# Mutating a minibinder against an Enterococcus antitoxin

Our target was a ribbon-helix-helix domain protein from Enterococcus, the antitoxin component of a toxin-antitoxin system.

Target sequence: MNVKQLLVIAEQRKNITNQKLTYAENFLAAGYSAAELLADETFLELERRETQLIAERNAIFYEEVSHN

Starting binder: EKSRELFFLFSVEELRNLISFLKLQEKIEETMEALRRFRARAGGGGEEEEEEEKEKLLELLKKYEPQQDKIDSAIISIADRIKEFSQ

Backbone model:
Amino acid sequence: MNVKQLLVIAEQRKNITNQKLTYAENFLAAGYSAAELLADETFLELERRETQLIAERNAIFYEEVSHN
Amino acid sequence: EKSRELFFLFSVEELRNLISFLKLQEKIEETMEALRRFRARAGGGGEEEEEEEKEKLLELLKKYEPQQDKIDSAIISIADRIKEFSQ
């Protein structure tokens, strides 16, 4: 199991998730609607990066478990 | 087919907890699908219930992060134990 790889991905995912939450809070506090946030290109890109990191984490873990 | 005694070396409850956290991942994806359906419904108007929609959206987003933190921690803990025993 490559624990260092999992640690790097977890840090990256946590950073992206925090950026996404902060962006969403500021976006809505500026007076934009929930519908506008969900269509916003920056928010969507943060969601895509977050989803990719989660999928990568899961793939690494499942492959390592099946290796044993 | 050497599913060697991984369960013998690690607590069954710890592995069961990881499986539960990974199944929680599926619930998180259902929550994100609900968020996408908000966009489809919101196309019907800009009513005074906009503030409630903002509150629910933030509540869903904030629920997501602590659950992922728990899953990350469980995965790293299990990976650490496997690495220690496979030297």
């Amino acid at each position: 199991m490559n624990v260092k790889q999992l640690l790097v991905i977890a840090e990256q995912r946590k950073n992206i998730t925090n950026q996404k939450l902060t962006y969403a809070e500021n976006f809505l506090a500026a007076g934009y609607s929930a519908a506008e946030l969900l269509a916003d290109e920056t928010f969507l890109e943060l969601e895509r990066r977050e989803t990719q990191l989660i999928a990568e984490r899961n793939a690494i873990f499942y492959e390592e478990v099946s290796h044993n | 087919e050497k599913s060697r005694e991984l369960f013998f070396l690690f607590s069954v409850e710890e592995l069961r907890n990881l499986i539960s956290f990974l199944k929680l991942q599926e619930k998180i994806e259902e929550t994100m699908e609900a968020l996408r359906r908000f966009r489809a419904r919101a196309g019907g108007g800009g009513e005074e219930e906009e503030e409630e929609e903002k509150e629910k959206l933030l509540e869903l987003l904030k629920k997501y992060e602590p659950q992922q933190d728990k899953i990350d921690s469980a995965i790293i803990s299990i990976a650490d134990r496997i690495k220690e025993f496979s030297q």

Every structure and outcome I describe came from a model's prediction, and none was measured in an experiment.

## 1. Asp69 to Glu, Ile71 to Val, Asp72 to Glu

First come the consequences of the binder mutations Asp69 to Glu, Ile71 to Val and Asp72 to Glu: predicted binding worsened greatly against the template, meaning the best design so far.

In the binder's third helix, Asp69 had formed salt bridges with target Arg13 and Lys14, and Asp72 with target Arg13 and Arg57. Ile71 had only grazed the target. The candidate could not be placed reliably. Glutamate keeps the charge but adds a carbon, so reach may have mattered.

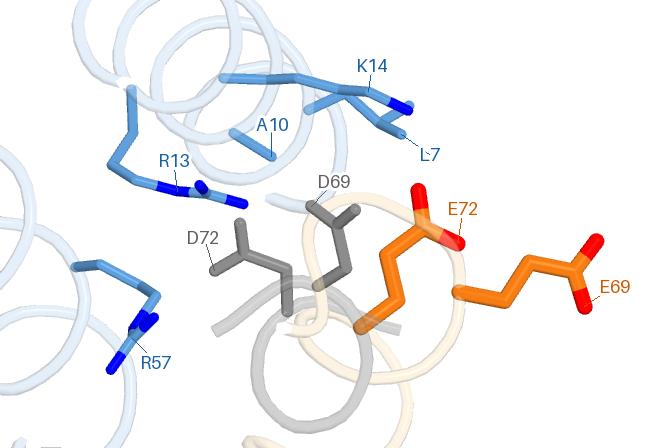
Asp69 to Glu and Asp72 to Glu overlaid on the template's pose, with old side chains gray, new ones orange, and target residues, including Arg13, Lys14 and Arg57, blue. Here and below, any dashes link polar atoms that lie close in one sampled model; the text counts only contacts that most of the models share.

## 2. Asp72 to His, Lys83 to Asp

Let's talk about Asp72 to His with Lys83 to Asp. The pair badly hurt predicted binding, leaving no dependable pose.

Histidine removed the negative charge that had faced target Arg13 and Arg57, while aspartate shortened a side chain that had rested on target Val3. Either could have been responsible.

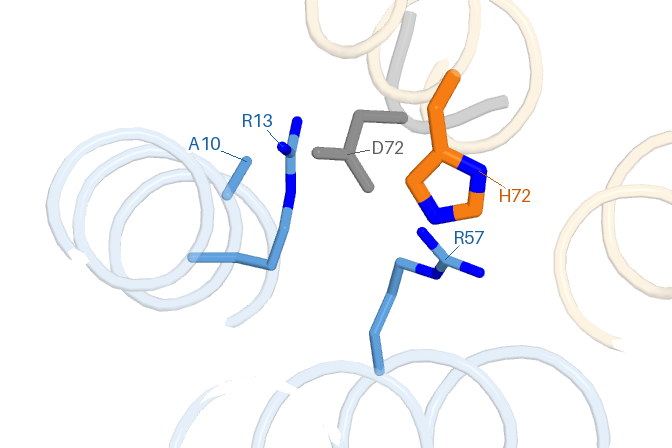
Asp72 to His on the template's pose, beside target Ala10, Arg13 and Arg57.

## 3. Lys2 to Arg, Ile75 to Val

Here's my read on Lys2 to Arg with Ile75 to Val: probably a large loss in predicted affinity.

Binder Lys2 had just brushed target Asn68, whereas Ile75 had nestled against target Leu6, Arg57 and Phe61. The smaller valine may have underfilled that space, though there was no trustworthy complex to check.

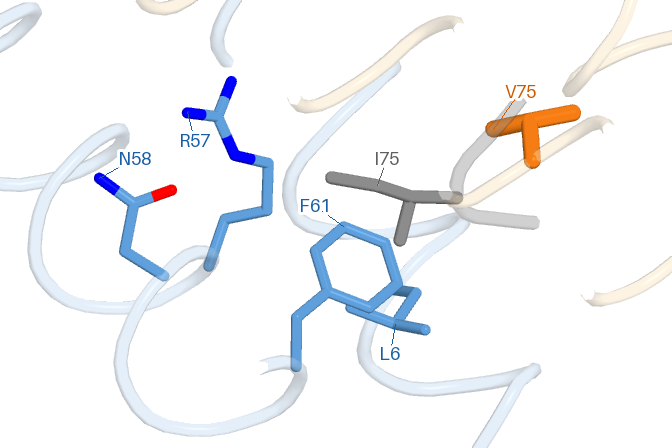
Ile75 to Val near target Leu6, Arg57 and Phe61.

## 4. Gln25 to Glu, Ile82 to Tyr

The change of Gln25 to Glu and Ile82 to Tyr severely hurt modelled binding.

Binder Gln25 had skimmed target Ile54, Arg57 and Asn58, and Ile82 had scarcely reached target Asn68. Such light contacts did not explain why the candidate found no clear placement.

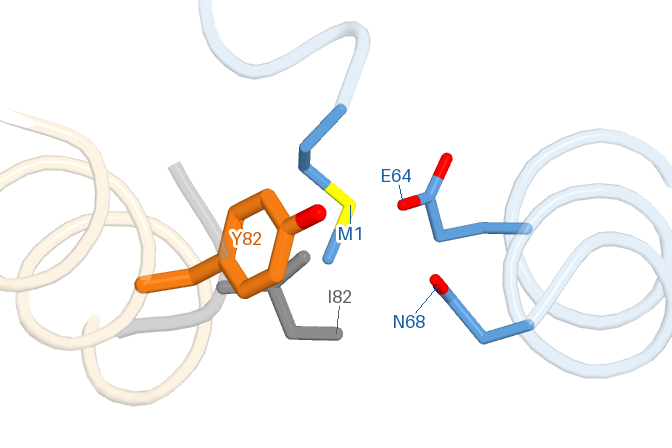
Ile82 to Tyr near target Met1, Glu64 and Asn68.

## 5. Gln25 to Glu, Glu29 to Asp

Grafting Gln25 to Glu and Glu29 to Asp onto the template improved its predicted grip, and both were carried forward.

In the binder's second helix, Glu25 kept only a faint touch on target Asn58, and position 29 had no lasting contact before or after. Elsewhere, binder Phe21 met target Phe61 and Ile71 met target Arg57, while binder Glu50 eased off target Ser33. The benefit may therefore have been indirect. Since candidate 4 shared Gln25 to Glu, its tyrosine became the likelier culprit there.

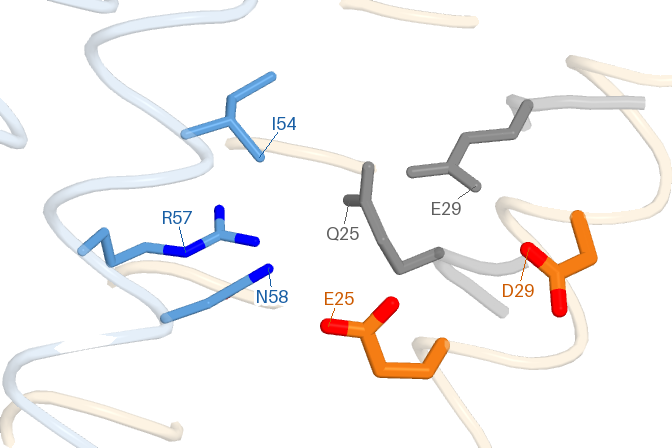
Gln25 to Glu and Glu29 to Asp with target Ile54, Arg57 and Asn58.

## 6. Met32 to His, Ala79 to Ser

Here is the call for Met32 to His with Ala79 to Ser: computed binding was far down.

Binder Met32 had no steady partner, and Ala79 had lightly touched target Val3 and Leu6. No convincing pose emerged. Both mutations added polarity, but the contacts offered little explanation.

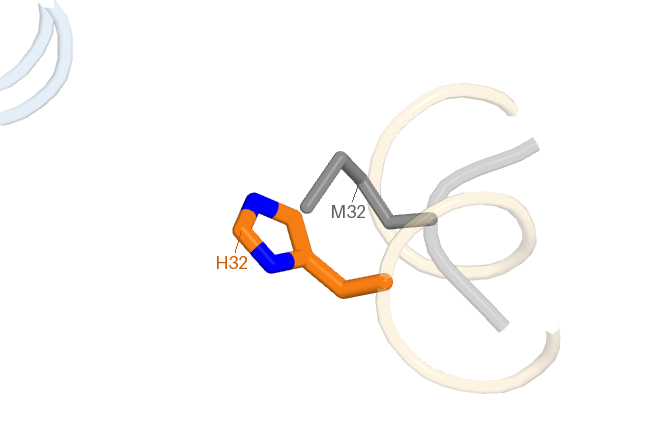
Met32 to His on the template's pose, with no target residue near enough to draw.

## 7. Ser3 to Leu, Asp72 to Phe

Next come the consequences of Ser3 to Leu with Asp72 to Phe: predicted binding worsened sharply, and the pose became uncertain.

Binder Ser3 had made no regular contact, so I suspect position 72. Phenylalanine put an uncharged ring where aspartate had paired with target Arg13 and Arg57.

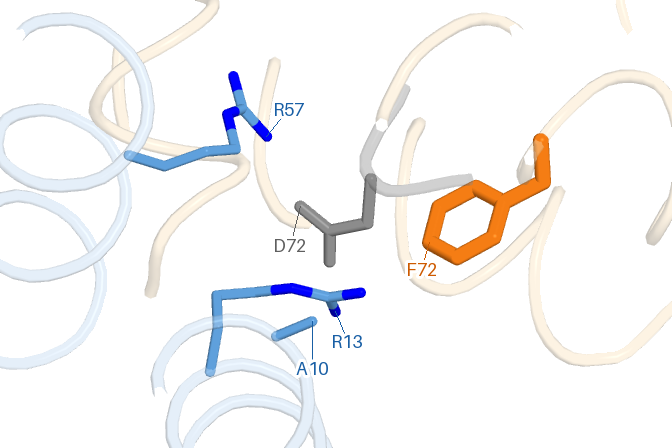
Asp72 to Phe on the template's pose, beside target Ala10, Arg13 and Arg57.

## 8. Arg39 to Lys, Leu61 to Pro

Let's turn to Arg39 to Lys with Leu61 to Pro. These greatly hurt modelled binding and left no credible placement.

Binder Arg39 had leaned on target Leu38 and formed a salt bridge with target Glu47, while Leu61 had covered target Phe43. Lysine at least kept the charge. Proline lacks the backbone hydrogen that a helix relies on, so it may have disrupted the binder's third helix.

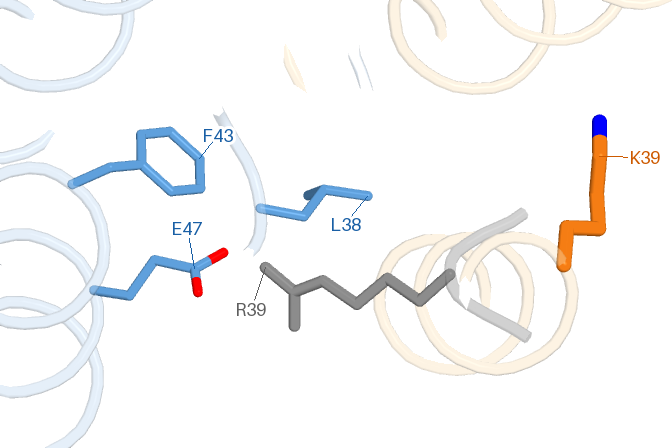
Arg39 to Lys on the template's pose, beside target Leu38, Phe43 and Glu47.

## 9. Glu25 to Thr, Asp72 to Trp

My read on Glu25 to Thr with Asp72 to Trp: probably a steep loss in computed affinity.

Binder Glu25 had been marginal at the interface. Tryptophan, however, brought bulk and no charge to the site beside target Ala10, Arg13 and Arg57, which could explain why no reliable pose appeared.

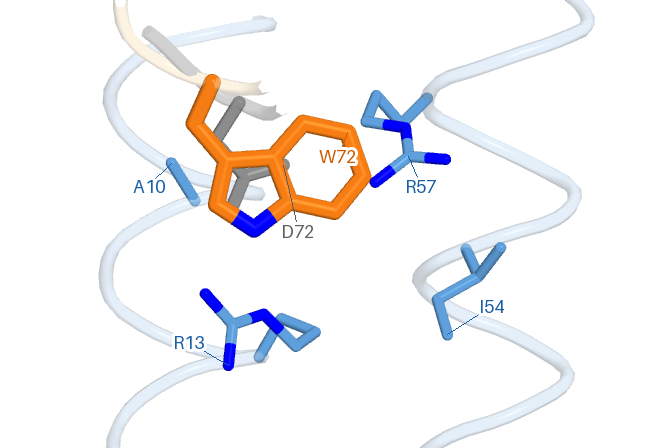
Asp72 to Trp on the template's pose, among target Ala10, Arg13, Ile54 and Arg57.

## 10. Leu6 to Phe, Ile76 to His

Changing Leu6 to Phe and Ile76 to His hurt predicted binding heavily.

The binder's Leu6 had sat against target Val65, and its Ile76 against the target's Leu6 and Leu7. With the new placement unresolved, I can only infer that a larger ring or a polar histidine suited these greasy surfaces poorly.

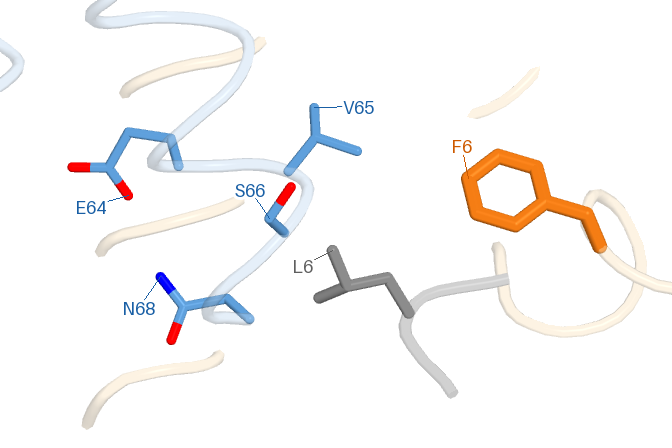
Leu6 to Phe on the template's pose, near target Glu64, Val65 and Asn68.

## 11. Leu6 to Phe, Leu9 to Lys, Leu58 to Phe

Grafting Leu6 to Phe, Leu9 to Lys and Leu58 to Phe onto the template greatly loosened its expected grip.

Binder Leu58 had fitted against target Ala24, Glu25 and Leu28, where a ring might have been crowded. Leu9, in a binder loop, had grazed target Asn68. Like candidate 10, this one had no dependable pose, so their shared Leu6 to Phe was also a suspect.

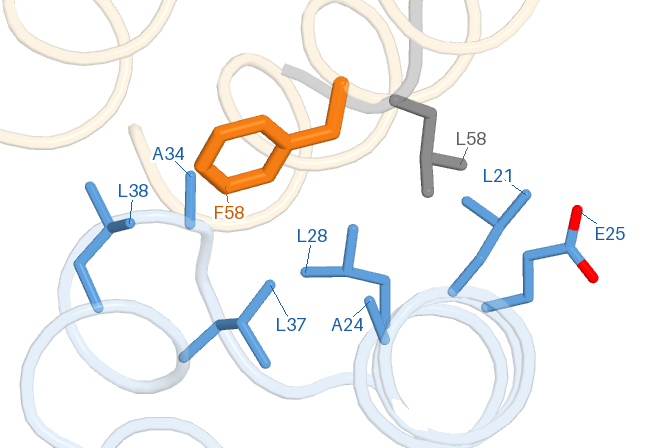
Leu58 to Phe on the template's pose, with target residues including Ala24, Glu25 and Leu28.

## 12. Ile28 to Leu, Glu65 to Gln

The call for Ile28 to Leu with Glu65 to Gln: predicted binding was up, and this became the template.

Binder Gln65 stayed against target Thr17 and added a hydrogen bond to target Asn18, plausibly because an amide can donate as well as accept. Position 28 still lacked a steady partner. Binder Tyr64 gained contact with target Thr17 and a hydrogen bond to target Glu50, although binder Leu18 and Ile71 lost their packing. Neither mutation was tested alone.

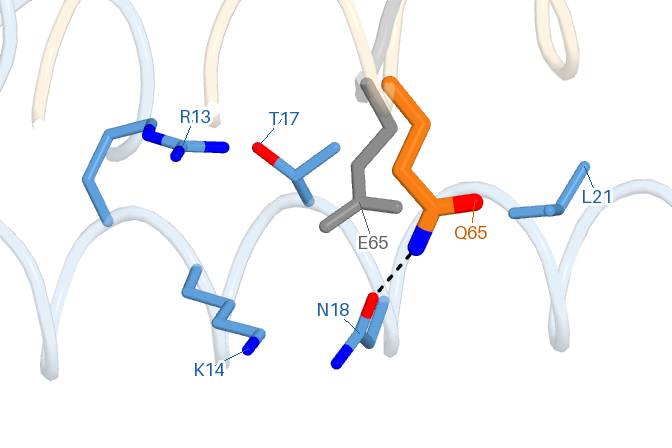
Glu65 to Gln near target Thr17, Asn18 and Leu21.

## 13. Ser3 to Leu, Glu50 to Asp, Asp72 to Phe

Now for the consequences of Ser3 to Leu, Glu50 to Asp and Asp72 to Phe: modelled binding worsened drastically.

This repeated candidate 7's mutations and shortened binder Glu50, which had hardly reached target Ser33. Again no clear pose formed, consistent with a cost for giving up the salt bridges to target Arg13 and Arg57.

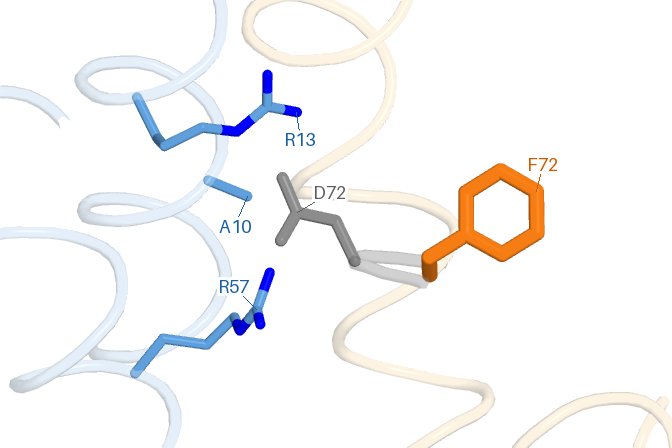
Asp72 to Phe overlaid on the template's pose, with target Ala10, Arg13 and Arg57.

## 14. Ala42 to Ile, Tyr64 to Glu, Ile75 to Met

Let's talk about Ala42 to Ile, Tyr64 to Glu and Ile75 to Met. Together they helped predicted binding, and all entered the template.

The pose shifted. Binder Ile42 kept alanine's contact with target Ala35. Glu64 traded tyrosine's contacts for a salt bridge with target Lys20, despite lying near the like charge of target Glu50. Met75 lay on target Leu7 and Ala10, away from isoleucine's old site.

Binder Phe21 moved from target Phe61 to Ala10, binder Leu18 and Leu22 reached target Val3 and Arg57 respectively, and binder Lys62 lost its salt bridge. The gain may have belonged to this whole rearrangement.

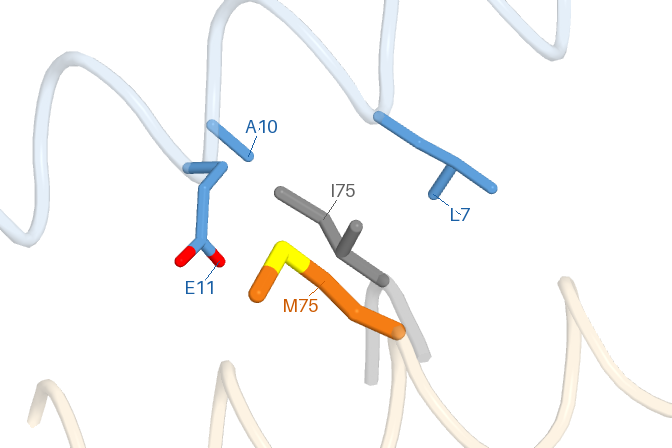
Ile75 to Met near target Leu7, Ala10 and Glu11, with the old binder overlaid on the new pose.

## 15. Asp72 to Phe, Ile82 to Tyr

Here's my read on Asp72 to Phe with Ile82 to Tyr: probably a loss in predicted affinity.

In the shifted template, binder Asp72 had paired with target Lys14. Phenylalanine spread across target Leu7, Ala10, Glu11 and Lys14 but sacrificed that salt bridge. Tyr82 kept target Val3 and let go of Lys4, and binder Leu18, Phe21 and Leu22 lost their recently gained contacts. Wider packing apparently did not compensate.

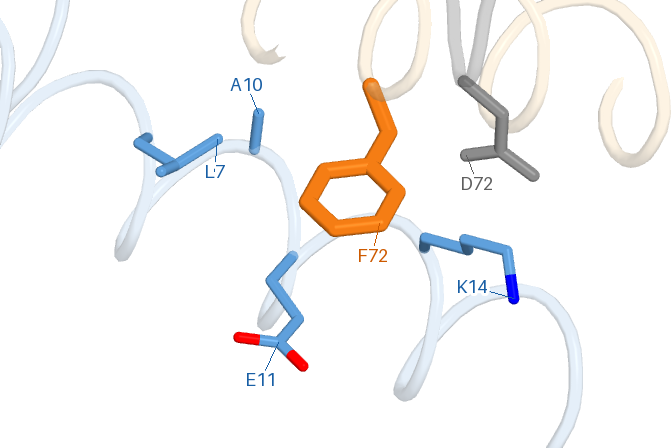
Asp72 to Phe with target Leu7, Ala10, Glu11 and Lys14.

## 16. Glu1 to Gln, Leu57 to Tyr, Asp72 to Phe

The combination of Glu1 to Gln, Leu57 to Tyr and Asp72 to Phe badly hurt computed binding, with no trustworthy pose.

Binder Glu1 had no stable contact, but Leu57 had tucked against target Ala34, Leu37 and Leu38. Tyrosine may have been too large or polar there, compounding the loss of Asp72's charge.

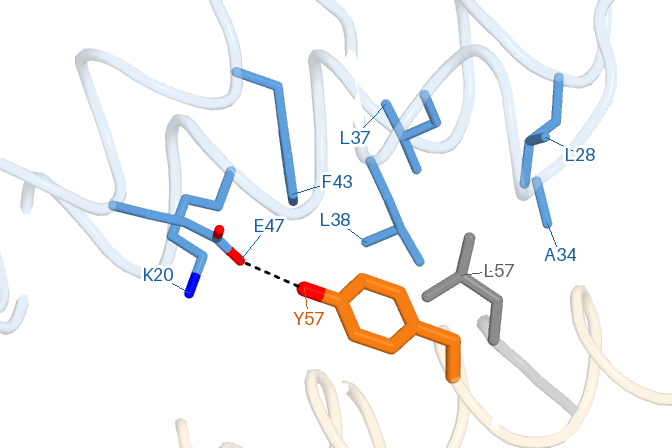
Leu57 to Tyr among target residues including Ala34, Leu37, Leu38 and Phe43.

## 17. Lys62 to Arg, Asp72 to Phe

Grafting Lys62 to Arg and Asp72 to Phe onto the template loosened its predicted grip.

Binder Arg62 stayed on target Leu21 and added a salt bridge to target Glu25. Phe72 still touched target Lys14, but without the charge pairing. Binder Glu26 also lost its hydrogen bond to target Tyr62, and binder Leu35 left target Phe43. These losses seemingly outweighed the new bridge.

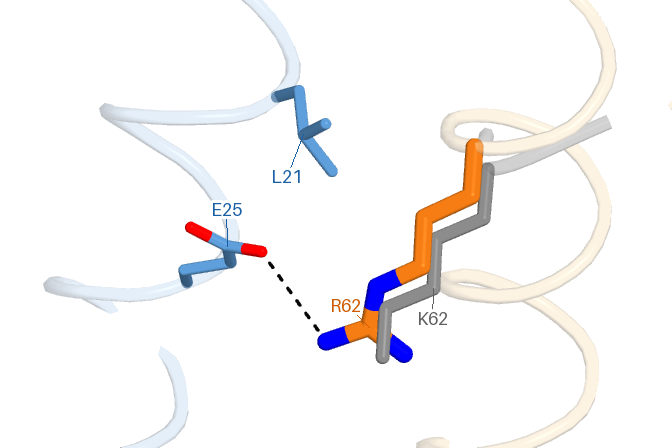
Lys62 to Arg beside target Leu21 and Glu25.

## What the predictions favored

Candidate 14 was best overall, with a confidently modelled interface and far better predicted binding than the start. It carried Gln25 to Glu, Ile28 to Leu, Glu29 to Asp, Ala42 to Ile, Tyr64 to Glu, Glu65 to Gln and Ile75 to Met.

Final binder: EKSRELFFLFSVEELRNLISFLKLEEKLDETMEALRRFRARIGGGGEEEEEEEKEKLLELLKKEQPQQDKIDSAMISIADRIKEFSQ

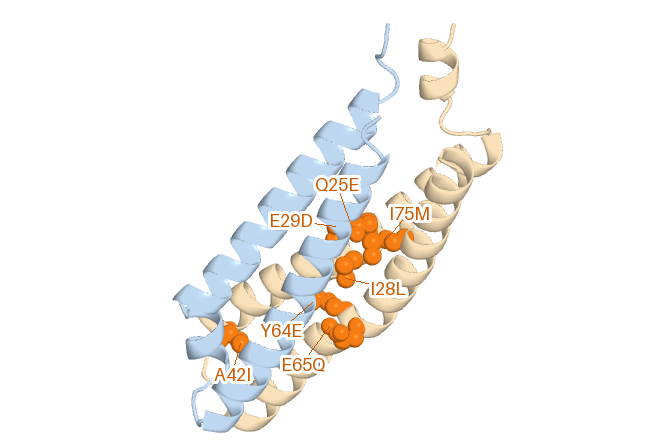
The final complex, with the target pale blue, the binder pale orange, and side chains differing from the start as orange spheres.

The predictions favored acidic side chains facing the target's basic ones. In the final pose, binder Glu25 and Asp29 formed salt bridges with target Arg13 and Arg57, Glu64 with target Lys20, and Asp72 with target Lys14.

Around these, they favored mostly aliphatic packing. Binder Leu57, Leu58 and Leu61 covered the patch containing target Leu21, Leu28, Leu37, Leu38 and Phe43. Binder Met75, Ile78 and Ile82 lay along target Val3, Leu7 and Ala10, and binder Leu22 met target Phe61 and Tyr62.

The warnings are less certain, because mutations always came in groups. Every candidate that replaced binder Asp72 fared worse, even with glutamate. So did those with aromatic rings at binder positions 6, 57, 58 or 82, histidine at 76, or proline at 61. For this target, the predictions favored keeping a short acid at 72, snug nonpolar side chains on the hydrophobic patches, and unbroken helices to hold them there.